Target, a MarR family winged helix-turn-helix transcriptional regulator from Ferrimonas: MELLRLEKLAQTAKHFDLELNINQLWAFIMVCRNEGISSSELMQQTGLTKATASRALRLLADKVDPHRDGYHMIELRHDPKDYRVRRAYLTTKGLEVRSALEQAMQ

Starting antibody Fv: VH: EVQLVESGGGLVQPGGSLRLSCAASGFTIDESALVWVRQAPGKGLEWVAFILGISDLIYYADTMKGRFTISRDNSKNTLYLQMNSLRAEDTAVYYCTRSSFGRQTSDVWGQGTLVTVSS VL: DIQMTQSPSSLSASVGDRVTITCSASSSVDSVYWYQQKPGKSPKPWIYRTSNLESGVPSRFSGSGSGTDFTLTISSLQPEDFATYYCQHRYDFRSTFGQGTKVEIK

Co-folded model of the target and the binder:
Amino acid sequence: MELLRLEKLAQTAKHFDLELNINQLWAFIMVCRNEGISSSELMQQTGLTKATASRALRLLADKVDPHRDGYHMIELRHDPKDYRVRRAYLTTKGLEVRSALEQAMQ
Amino acid sequence: EVQLVESGGGLVQPGGSLRLSCAASGFTIDESALVWVRQAPGKGLEWVAFILGISDLIYYADTMKGRFTISRDNSKNTLYLQMNSLRAEDTAVYYCTRSSFGRQTSDVWGQGTLVTVSS
Amino acid sequence: DIQMTQSPSSLSASVGDRVTITCSASSSVDSVYWYQQKPGKSPKPWIYRTSNLESGVPSRFSGSGSGTDFTLTISSLQPEDFATYYCQHRYDFRSTFGQGTKVEIK
Repeated sequence: MELLRLEKLAQTAKHFDLELNINQLWAFIMVCRNEGISSSELMQQTGLTKATASRALRLLADKVDPHRDGYHMIELRHDPKDYRVRRAYLTTKGLEVRSALEQAMQ
Repeated sequence: EVQLVESGGGLVQPGGSLRLSCAASGFTIDESALVWVRQAPGKGLEWVAFILGISDLIYYADTMKGRFTISRDNSKNTLYLQMNSLRAEDTAVYYCTRSSFGRQTSDVWGQGTLVTVSS
Repeated sequence: DIQMTQSPSSLSASVGDRVTITCSASSSVDSVYWYQQKPGKSPKPWIYRTSNLESGVPSRFSGSGSGTDFTLTISSLQPEDFATYYCQHRYDFRSTFGQGTKVEIK
């Protein structure tokens, strides 16, 4: 039963053309659970390094680098109270991916 | 070659029922998101219903809720739209389409099947 | 529910003209999608996520906008561009189409 749900989760991610490693999936789930999470809060809650967290967030956002698109599942916004802080929010695509993953878990 | 083919349209009286079919080839519907979209003669596109093929995630437009039922038969690779309590304003060409996950667009469309609701 | 209003409903223009079609959302959206439909044919995806051309779409087409206001522009209208164009918003797998803009060649 529980392994079937995990299989559905993996199949669902594949259908969204997601090639995420575990840390990237974890980062996305943390944004799903806590929209507005900062990069430093993500690091603290997951133990990811600054470099790994930054790469995961860029992959999930609009651009990995100037020449490669990300997945467009999150949007990074500056914190209005501290311009140096960027916070992650789901896009409309990110909300759909979340809804589909949650449905796979039933 | 990826293809969707609608069938089951026709003339029906108000209050009647009709079941539309959409046969898929070149891909499997259990790996896809599928949508019914309709277009009244000379009018624009109207989204009707959605089903995520890998799960039972289903949505309906508010105006069809309670009257229309989207379903699938994975063994026949076929999507259905059961339409009940039909009204004159349901007269339209009904398209089935595949929704792209990556780009979120309707990338494959059938040719449509005409439903006419009149006395 | 977010409503999408297109303007104009129809237009006539000459080959070579610059044509602009607008799409206004009743509240802020993160992106819109455009479809082209020729008479007697099914719609085709044309522009995704506001500004990205689908494969095979000529470079004379462009999309732009943010918030509530979005545009599709044809820089130099060609005879094959006569069609109806629909904008679309989608949220959590639900969609709303604009009413369409018919482009006719003089």

Binder residues are marked HC (heavy chain) or LC (light chain) and numbered sequentially along each chain. Residues without a chain label belong to the target. All structures and effects on binding here are computed estimates, untested by experiment.

The site is mostly helical. One stretch presents Gln11, His15 and Phe16, and another runs from Thr92 through Glu96 to Gln103. The starting design, which is the first incumbent, reaches the former with HC loops and the latter with both chains.

## Mutant 1

If the binder takes HC Ile54→Leu, LC Arg49→Lys and LC Tyr91→Leu, its complex is predicted to form far less readily.

In the incumbent, HC Ile54 (CDR-H2) rests against target Gln11 and His15. LC Arg49 (CDR-L2) meets the loop residue His72, near the like-charged Lys93, and LC Tyr91 (CDR-L3) covers Leu95. The edits preserve charge but alter shape, which may spoil these fits. The mutant has no reliable pose, so the cause stays open.

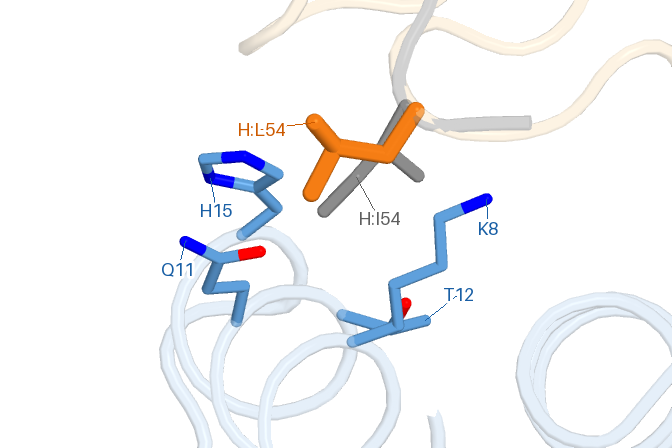
HC Ile54→Leu overlaid on the incumbent's pose near target Gln11 and His15, with the old side chain gray, the new one orange and target residues blue. These views use one predicted model apiece and draw its polar contacts as dashes; the text follows the consensus of the predictions, so the two can differ.

## Mutant 2

As a result of HC Phe101→Leu and LC Asp30→Glu, predicted affinity decreases sharply.

HC Phe101 (CDR-H3) lies on the rings of target His15 and Phe16, while LC Asp30 (CDR-L1) hydrogen-bonds to the side chain and backbone of Thr92. Leucine stays hydrophobic and glutamate stays acidic, yet the binder's placement becomes uncertain. The old contacts do not explain why.

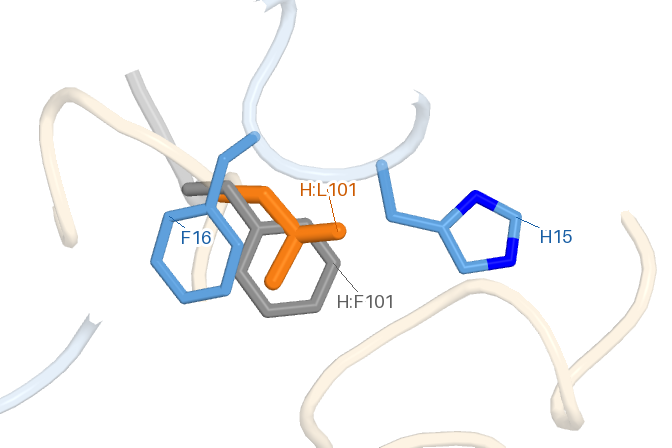
HC Phe101→Leu overlaid on the incumbent's pose, with target His15 and Phe16.

## Mutant 3

In silico, the affinity of the HC Leu52→Phe, HC Asp56→Gly, LC Arg90→Pro mutant declines steeply relative to the incumbent.

In CDR-H2, HC Leu52 sits on the small target Ala100, and HC Asp56 only grazes Gln103. LC Arg90 (CDR-L3) forms a salt bridge with Glu96. No convincing pose emerges. Proline cannot keep that bridge, and proline and glycine could both reshape their loops, but these possibilities are not separated.

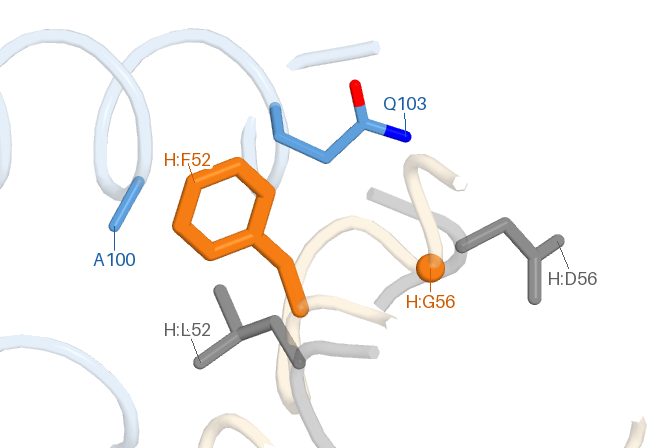
HC Leu52→Phe and HC Asp56→Gly overlaid on the incumbent's pose, with target Ala100 and Gln103.

## Mutant 4

With LC Asp30→Glu and LC Asp92→Asn, the complex is expected to form much less readily.

LC Asp92 (CDR-L3) hydrogen-bonds to target Ser99, as LC Asp30 does to Thr92. Both replacements could in principle make such bonds, so simple chemistry does not account for the model's failure to settle on a pose.

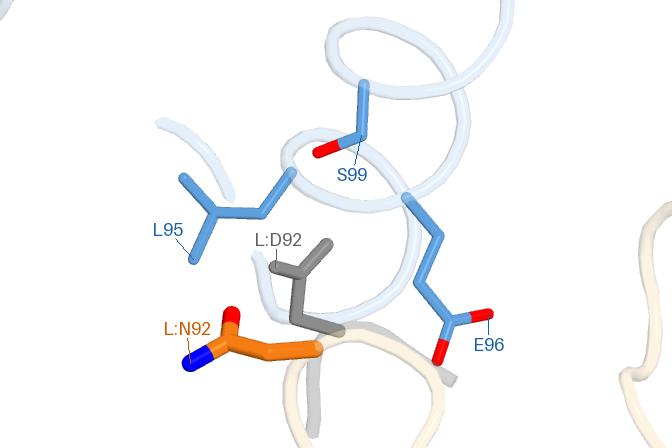
LC Asp92→Asn overlaid on the incumbent's pose, with target Leu95, Glu96 and Ser99.

## Mutant 5

HC Ser99→Tyr and LC Asp30→Glu bring a large decrease in computed affinity.

HC Ser99 (CDR-H3) has no lasting contact with the target, whereas LC Asp30 holds Thr92. Both side chains grow longer, and this framework of contacts may not accommodate them. Without a dependable pose, that remains a guess.

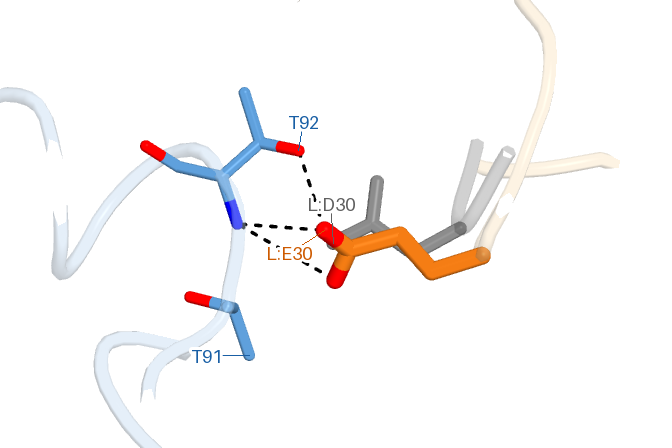
LC Asp30→Glu with target Thr91 and Thr92.

## Mutant 6

The modeled affinity of the HC Glu31→Leu, HC Phe101→Tyr, LC Asp30→Leu mutant falls far below the incumbent's.

HC Glu31 (CDR-H1) and HC Phe101 both touch target His15. Tyrosine brings a hydroxyl toward the His15–Phe16 patch, and leucine at LC 30 has no polar group to bond with Thr92. Either could contribute, but the complex is too uncertain to tell.

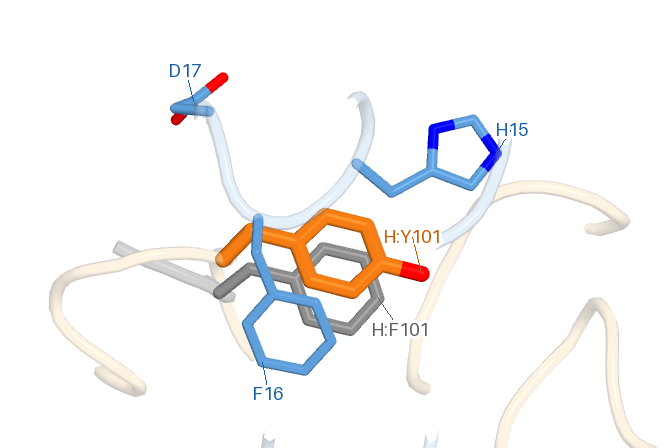
HC Phe101→Tyr overlaid on the incumbent's pose, with target His15, Phe16 and Asp17.

## Mutant 7

If the binder undergoes HC Leu52→Arg, HC Ser55→Lys and LC Phe93→Tyr, the predicted complex forms far less readily.

HC Leu52 and HC Ser55 (CDR-H2) face target Ala100 and Gln103. LC Phe93 (CDR-L3) leans on Glu96 and bonds to it through its own backbone. The mutant cannot be placed with confidence, perhaps because long cationic side chains replace residues that face an uncharged patch.

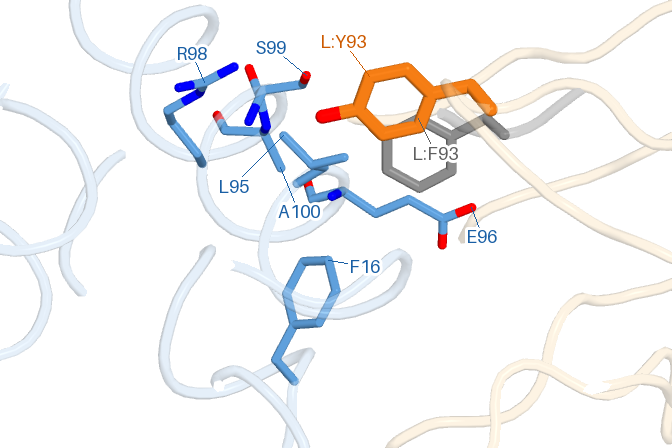
LC Phe93→Tyr overlaid on the incumbent's pose, with target Phe16, Leu95, Glu96 and Ser99.

## Mutant 8

As a result of LC Asp30→Asn and LC Tyr91→Arg, expected affinity drops heavily.

The first edit neutralizes the partner of target Thr92. The second swaps the ring covering Leu95 for a flexible, charged side chain, plausibly a poor match for leucine. No trustworthy pose is available to check this.

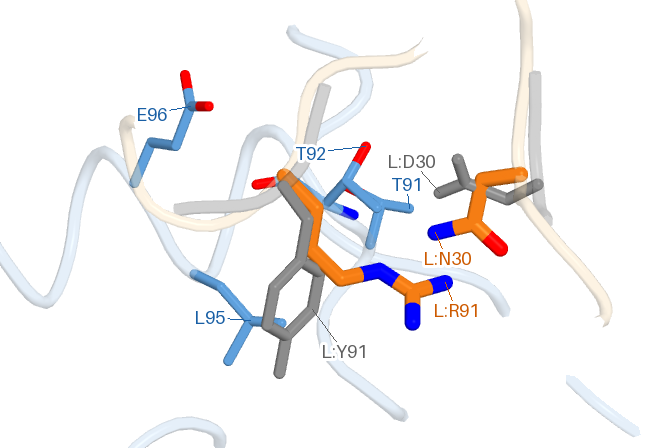
LC Tyr91→Arg and LC Asp30→Asn overlaid on the incumbent's pose, with target Thr92 and Leu95.

## Mutant 9

In silico, the HC Asp56→Asn, LC Arg90→Lys mutant has much lower affinity than the incumbent.

HC Asp56 is marginal to the interface, while LC Arg90 pairs with target Glu96. Lysine keeps the charge but lacks arginine's reach and flat guanidinium group. That may matter here, although the pose is unresolved and neither edit is tested alone.

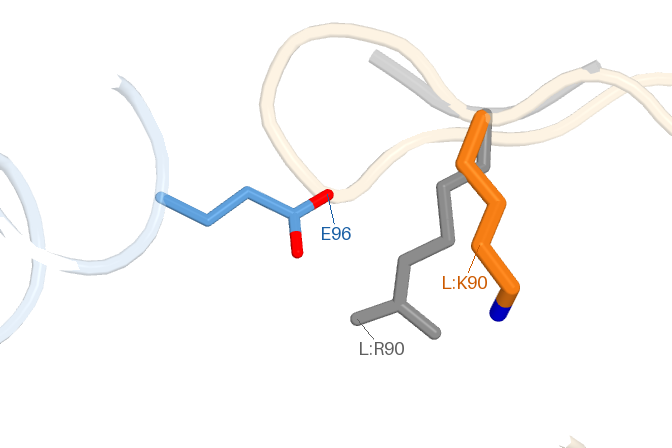
LC Arg90→Lys overlaid on the incumbent's pose, with target Glu96.

## Mutant 10

Given HC Leu57→Val, HC Gly102→Pro and LC Phe93→Tyr, the complex is predicted to form much less readily.

HC Leu57 (CDR-H2) spans target Ser99 and Gln103, and HC Gly102 (CDR-H3) just brushes Lys93. Valine shortens the reach, proline restricts the loop, and tyrosine adds a hydroxyl to the ring beside Glu96. Any of these might explain why no clear pose appears.

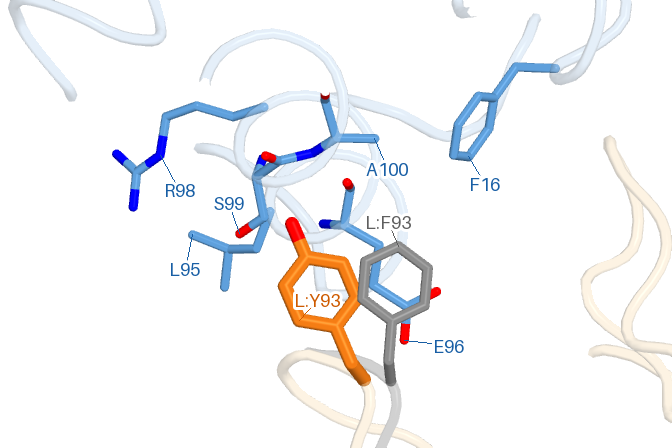
LC Phe93→Tyr overlaid on the incumbent's pose, with target Phe16, Glu96 and Ser99.

## Mutant 11

As a result of HC Ser55→Gln, HC Phe101→Leu and LC Asp92→Asn, predicted affinity increases.

HC Gln55 keeps serine's contact with target Gln103 and reaches across to pack against and hydrogen-bond with Thr12. HC Leu101 still covers His15 and Phe16. LC Asn92 retains the bond to Ser99 and adds contact with Leu95. Elsewhere, HC Leu52 leaves Ala100, HC Leu57 leaves Ser99, and HC Gln104 (CDR-H3) loses its bond to Glu96.

The HC 101 and LC 92 edits also appear in mutants 2 and 4, so their effect seems to depend on the accompanying edits. Bridging the two helical stretches may help, but is not isolated. All three edits pass into the new incumbent.

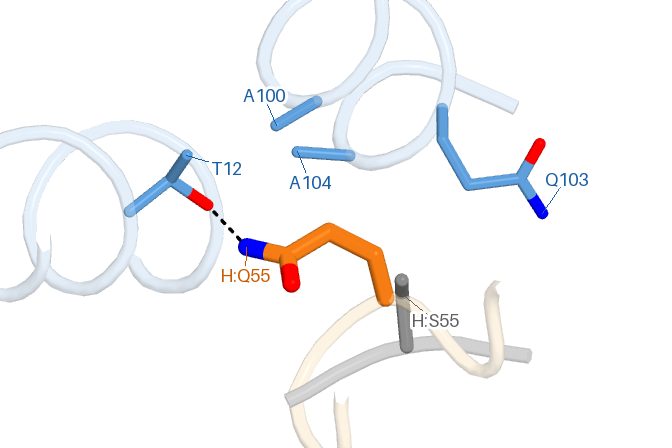
HC Ser55→Gln with target Thr12, Ala100, Gln103 and Ala104.

## Mutant 12

The computed affinity of the LC Tyr91→Leu, LC Asn92→Val mutant declines greatly relative to the new incumbent.

Both original residues touch target Leu95, and LC Asn92 also bonds to Ser99. Valine cannot supply that bond, and leucine offers less surface than tyrosine. These are plausible costs, though the model yields no firm pose.

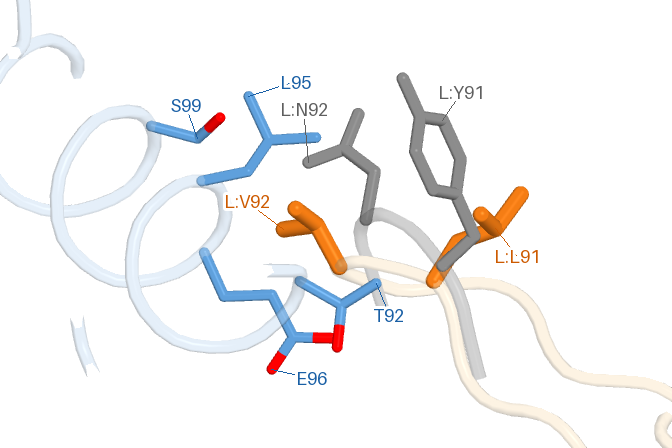
LC Asn92→Val and LC Tyr91→Leu overlaid on the incumbent's pose, with target Leu95 and Ser99.

## Mutant 13

If the binder takes HC Ile54→Trp and HC Gln55→Ile, its complex is expected to form more readily.

HC Ile54 touches target Gln11 in the incumbent. Tryptophan instead lies against Thr12 and His15 and hydrogen-bonds to Thr12, taking over that role from HC Gln55. HC Ile55 nestles among Lys8, Ala100, Gln103 and Ala104, where the alanines and the carbon portions of the longer side chains probably suit a hydrophobic residue.

HC Asp56 gains a backbone bond to Gln103, HC Leu57 returns to Ser99, and HC Gln104 bonds to Glu96 again. Lost are the backbone bonds from HC Glu31 to His15 and HC Gly102 to Lys93, and the LC Asp30 bond to the Thr92 side chain. The pair shares the credit and joins the incumbent.

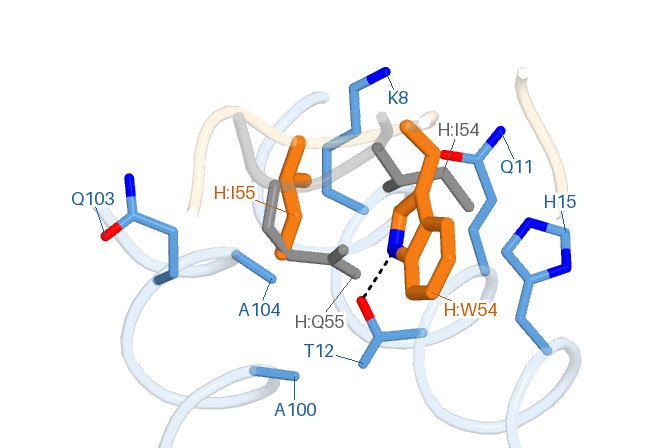
HC Ile54→Trp and HC Gln55→Ile with target Lys8, Thr12, His15, Ala100, Gln103 and Ala104.

## Mutant 14

As a result of HC Asp30→Asn and HC Leu101→Phe, modeled affinity decreases.

HC 30 (CDR-H1) only skims target His15 either way, and the restored phenylalanine meets His15 and Phe16 as leucine does. HC Leu57 gains Ala100 while HC Ile55 loses Ala104. The larger ring may nudge the binder, but such similar contacts explain little, and the lost charge could also count.

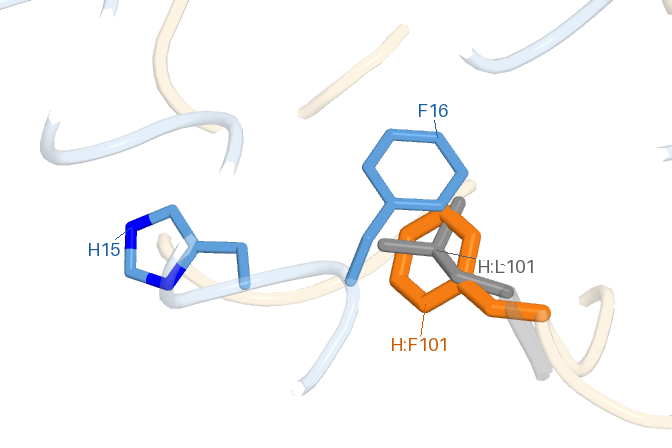
HC Leu101→Phe with target His15 and Phe16.

## Mutant 15

In silico, the affinity of the HC Asp30→Leu, HC Trp54→Pro, HC Ile55→Lys mutant falls well below the incumbent's.

HC Asp30 is peripheral, but proline removes the indole that engages target Thr12 and His15. Lysine puts a positive charge where isoleucine packs beside Lys8. The two CDR-H2 edits are the likelier causes, though no credible pose confirms it.

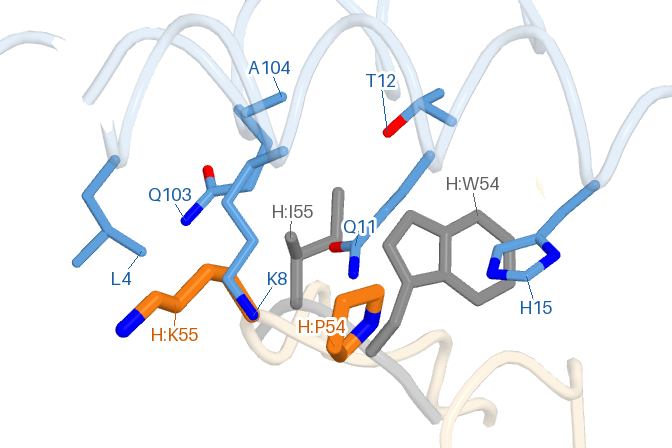
HC Trp54→Pro and HC Ile55→Lys overlaid on the incumbent's pose, with target Lys8, Thr12, His15 and Gln103.

## Mutant 16

With LC Asn92→Arg and LC Phe93→Pro, the complex is predicted to form far less readily.

The binder adopts a different pose. LC Arg92 abandons target Leu95 and Ser99 to lie against His15, bond to its backbone and form a salt bridge with Asp17. LC Phe93 touches Phe16 and Glu96 in the incumbent, but proline, lacking both the aromatic ring and a backbone NH, makes no stable contact. The new salt bridge apparently cannot offset these losses.

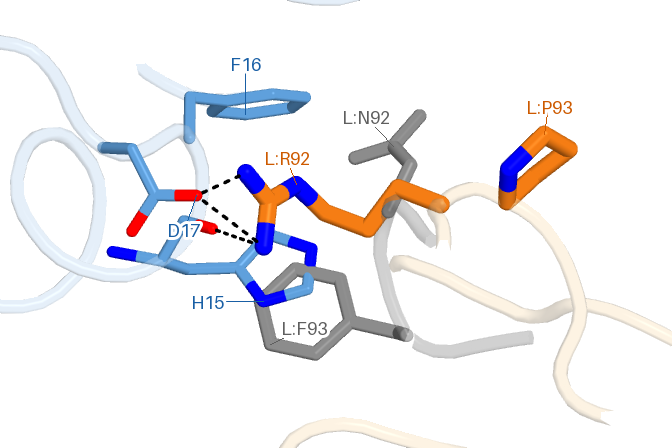
LC Asn92→Arg and LC Phe93→Pro, with the incumbent overlaid on the mutant's pose near target His15, Phe16 and Asp17.

## Mutant 17

As a result of HC Ser99→Tyr and LC Asp30→Glu, predicted affinity increases.

Where HC Ser99 makes no steady contact, tyrosine packs against target Glu96 and hydrogen-bonds to it, while LC Arg90 loses its salt bridge there. LC Asp30 touches Thr92 and bonds to its backbone, but sits near the like-charged Glu75. The longer glutamate keeps those contacts, recovers the Thr92 side-chain bond and reaches Thr91, and the close approach to Glu75 is gone.

Both edits are kept. The same pair fares very poorly in mutant 5, which suggests that it depends on the edits acquired since.

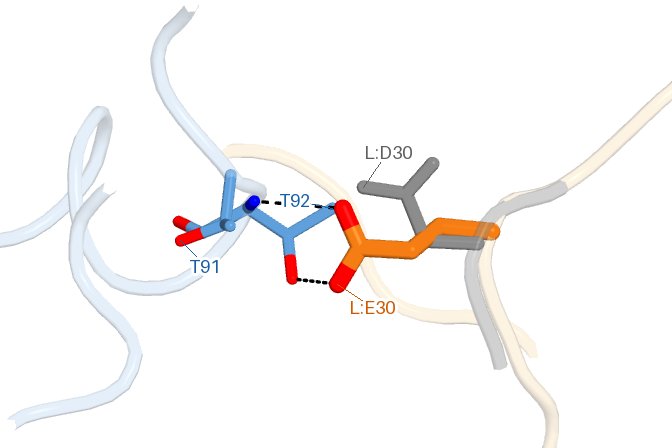
LC Asp30→Glu beside target Thr91 and Thr92.

## Resulting design

Mutant 17 is the best overall, with a confidently modeled interface and far better predicted binding than the start. It carries HC Ile54→Trp, HC Ser55→Ile, HC Ser99→Tyr, HC Phe101→Leu, LC Asp30→Glu and LC Asp92→Asn.

Final sequence: VH: EVQLVESGGGLVQPGGSLRLSCAASGFTIDESALVWVRQAPGKGLEWVAFILGWIDLIYYADTMKGRFTISRDNSKNTLYLQMNSLRAEDTAVYYCTRYSLGRQTSDVWGQGTLVTVSS VL: DIQMTQSPSSLSASVGDRVTITCSASSSVESVYWYQQKPGKSPKPWIYRTSNLESGVPSRFSGSGSGTDFTLTISSLQPEDFATYYCQHRYNFRSTFGQGTKVEIK

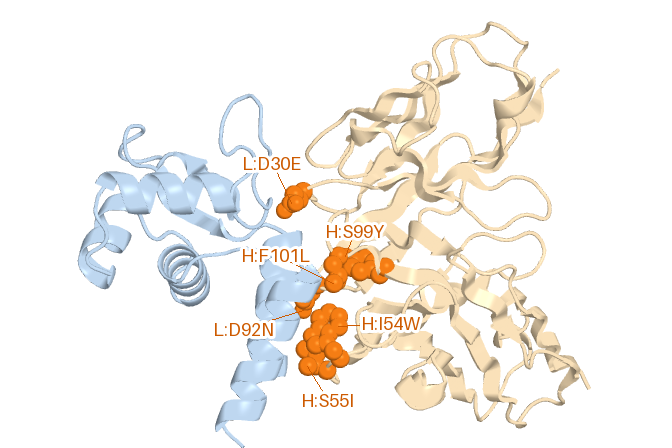
The whole final complex, with the target pale blue, the binder pale orange and side chains that differ from the start as orange spheres.

## What the target wants

The predictions favor a binder that spans both helical stretches. CDR-H2 does this with a large aromatic hydrogen-bond donor at HC 54, against target Thr12 and His15, and aliphatic residues at HC 55 and HC 57, around Ala100 and Gln103. The His15–Phe16 patch takes a hydrophobic side chain at HC 101, leucine in the best design.

Along the second stretch, the models favor polar partners backed by packing: glutamate at LC 30 for Thr92, tyrosine at HC 99 for Glu96, and asparagine at LC 92 for Ser99. Aromatic rings at LC 91 and LC 93 cover Leu95, Phe16 and Glu96.

The predictions argue against prolines in the contact loops, positive charges at HC 52 or HC 55, and replacing those LC rings, although each is seen only alongside other edits. Even conservative edits can accompany a lost pose, and the same pair can hurt one design and help another, so these preferences apply best as a set.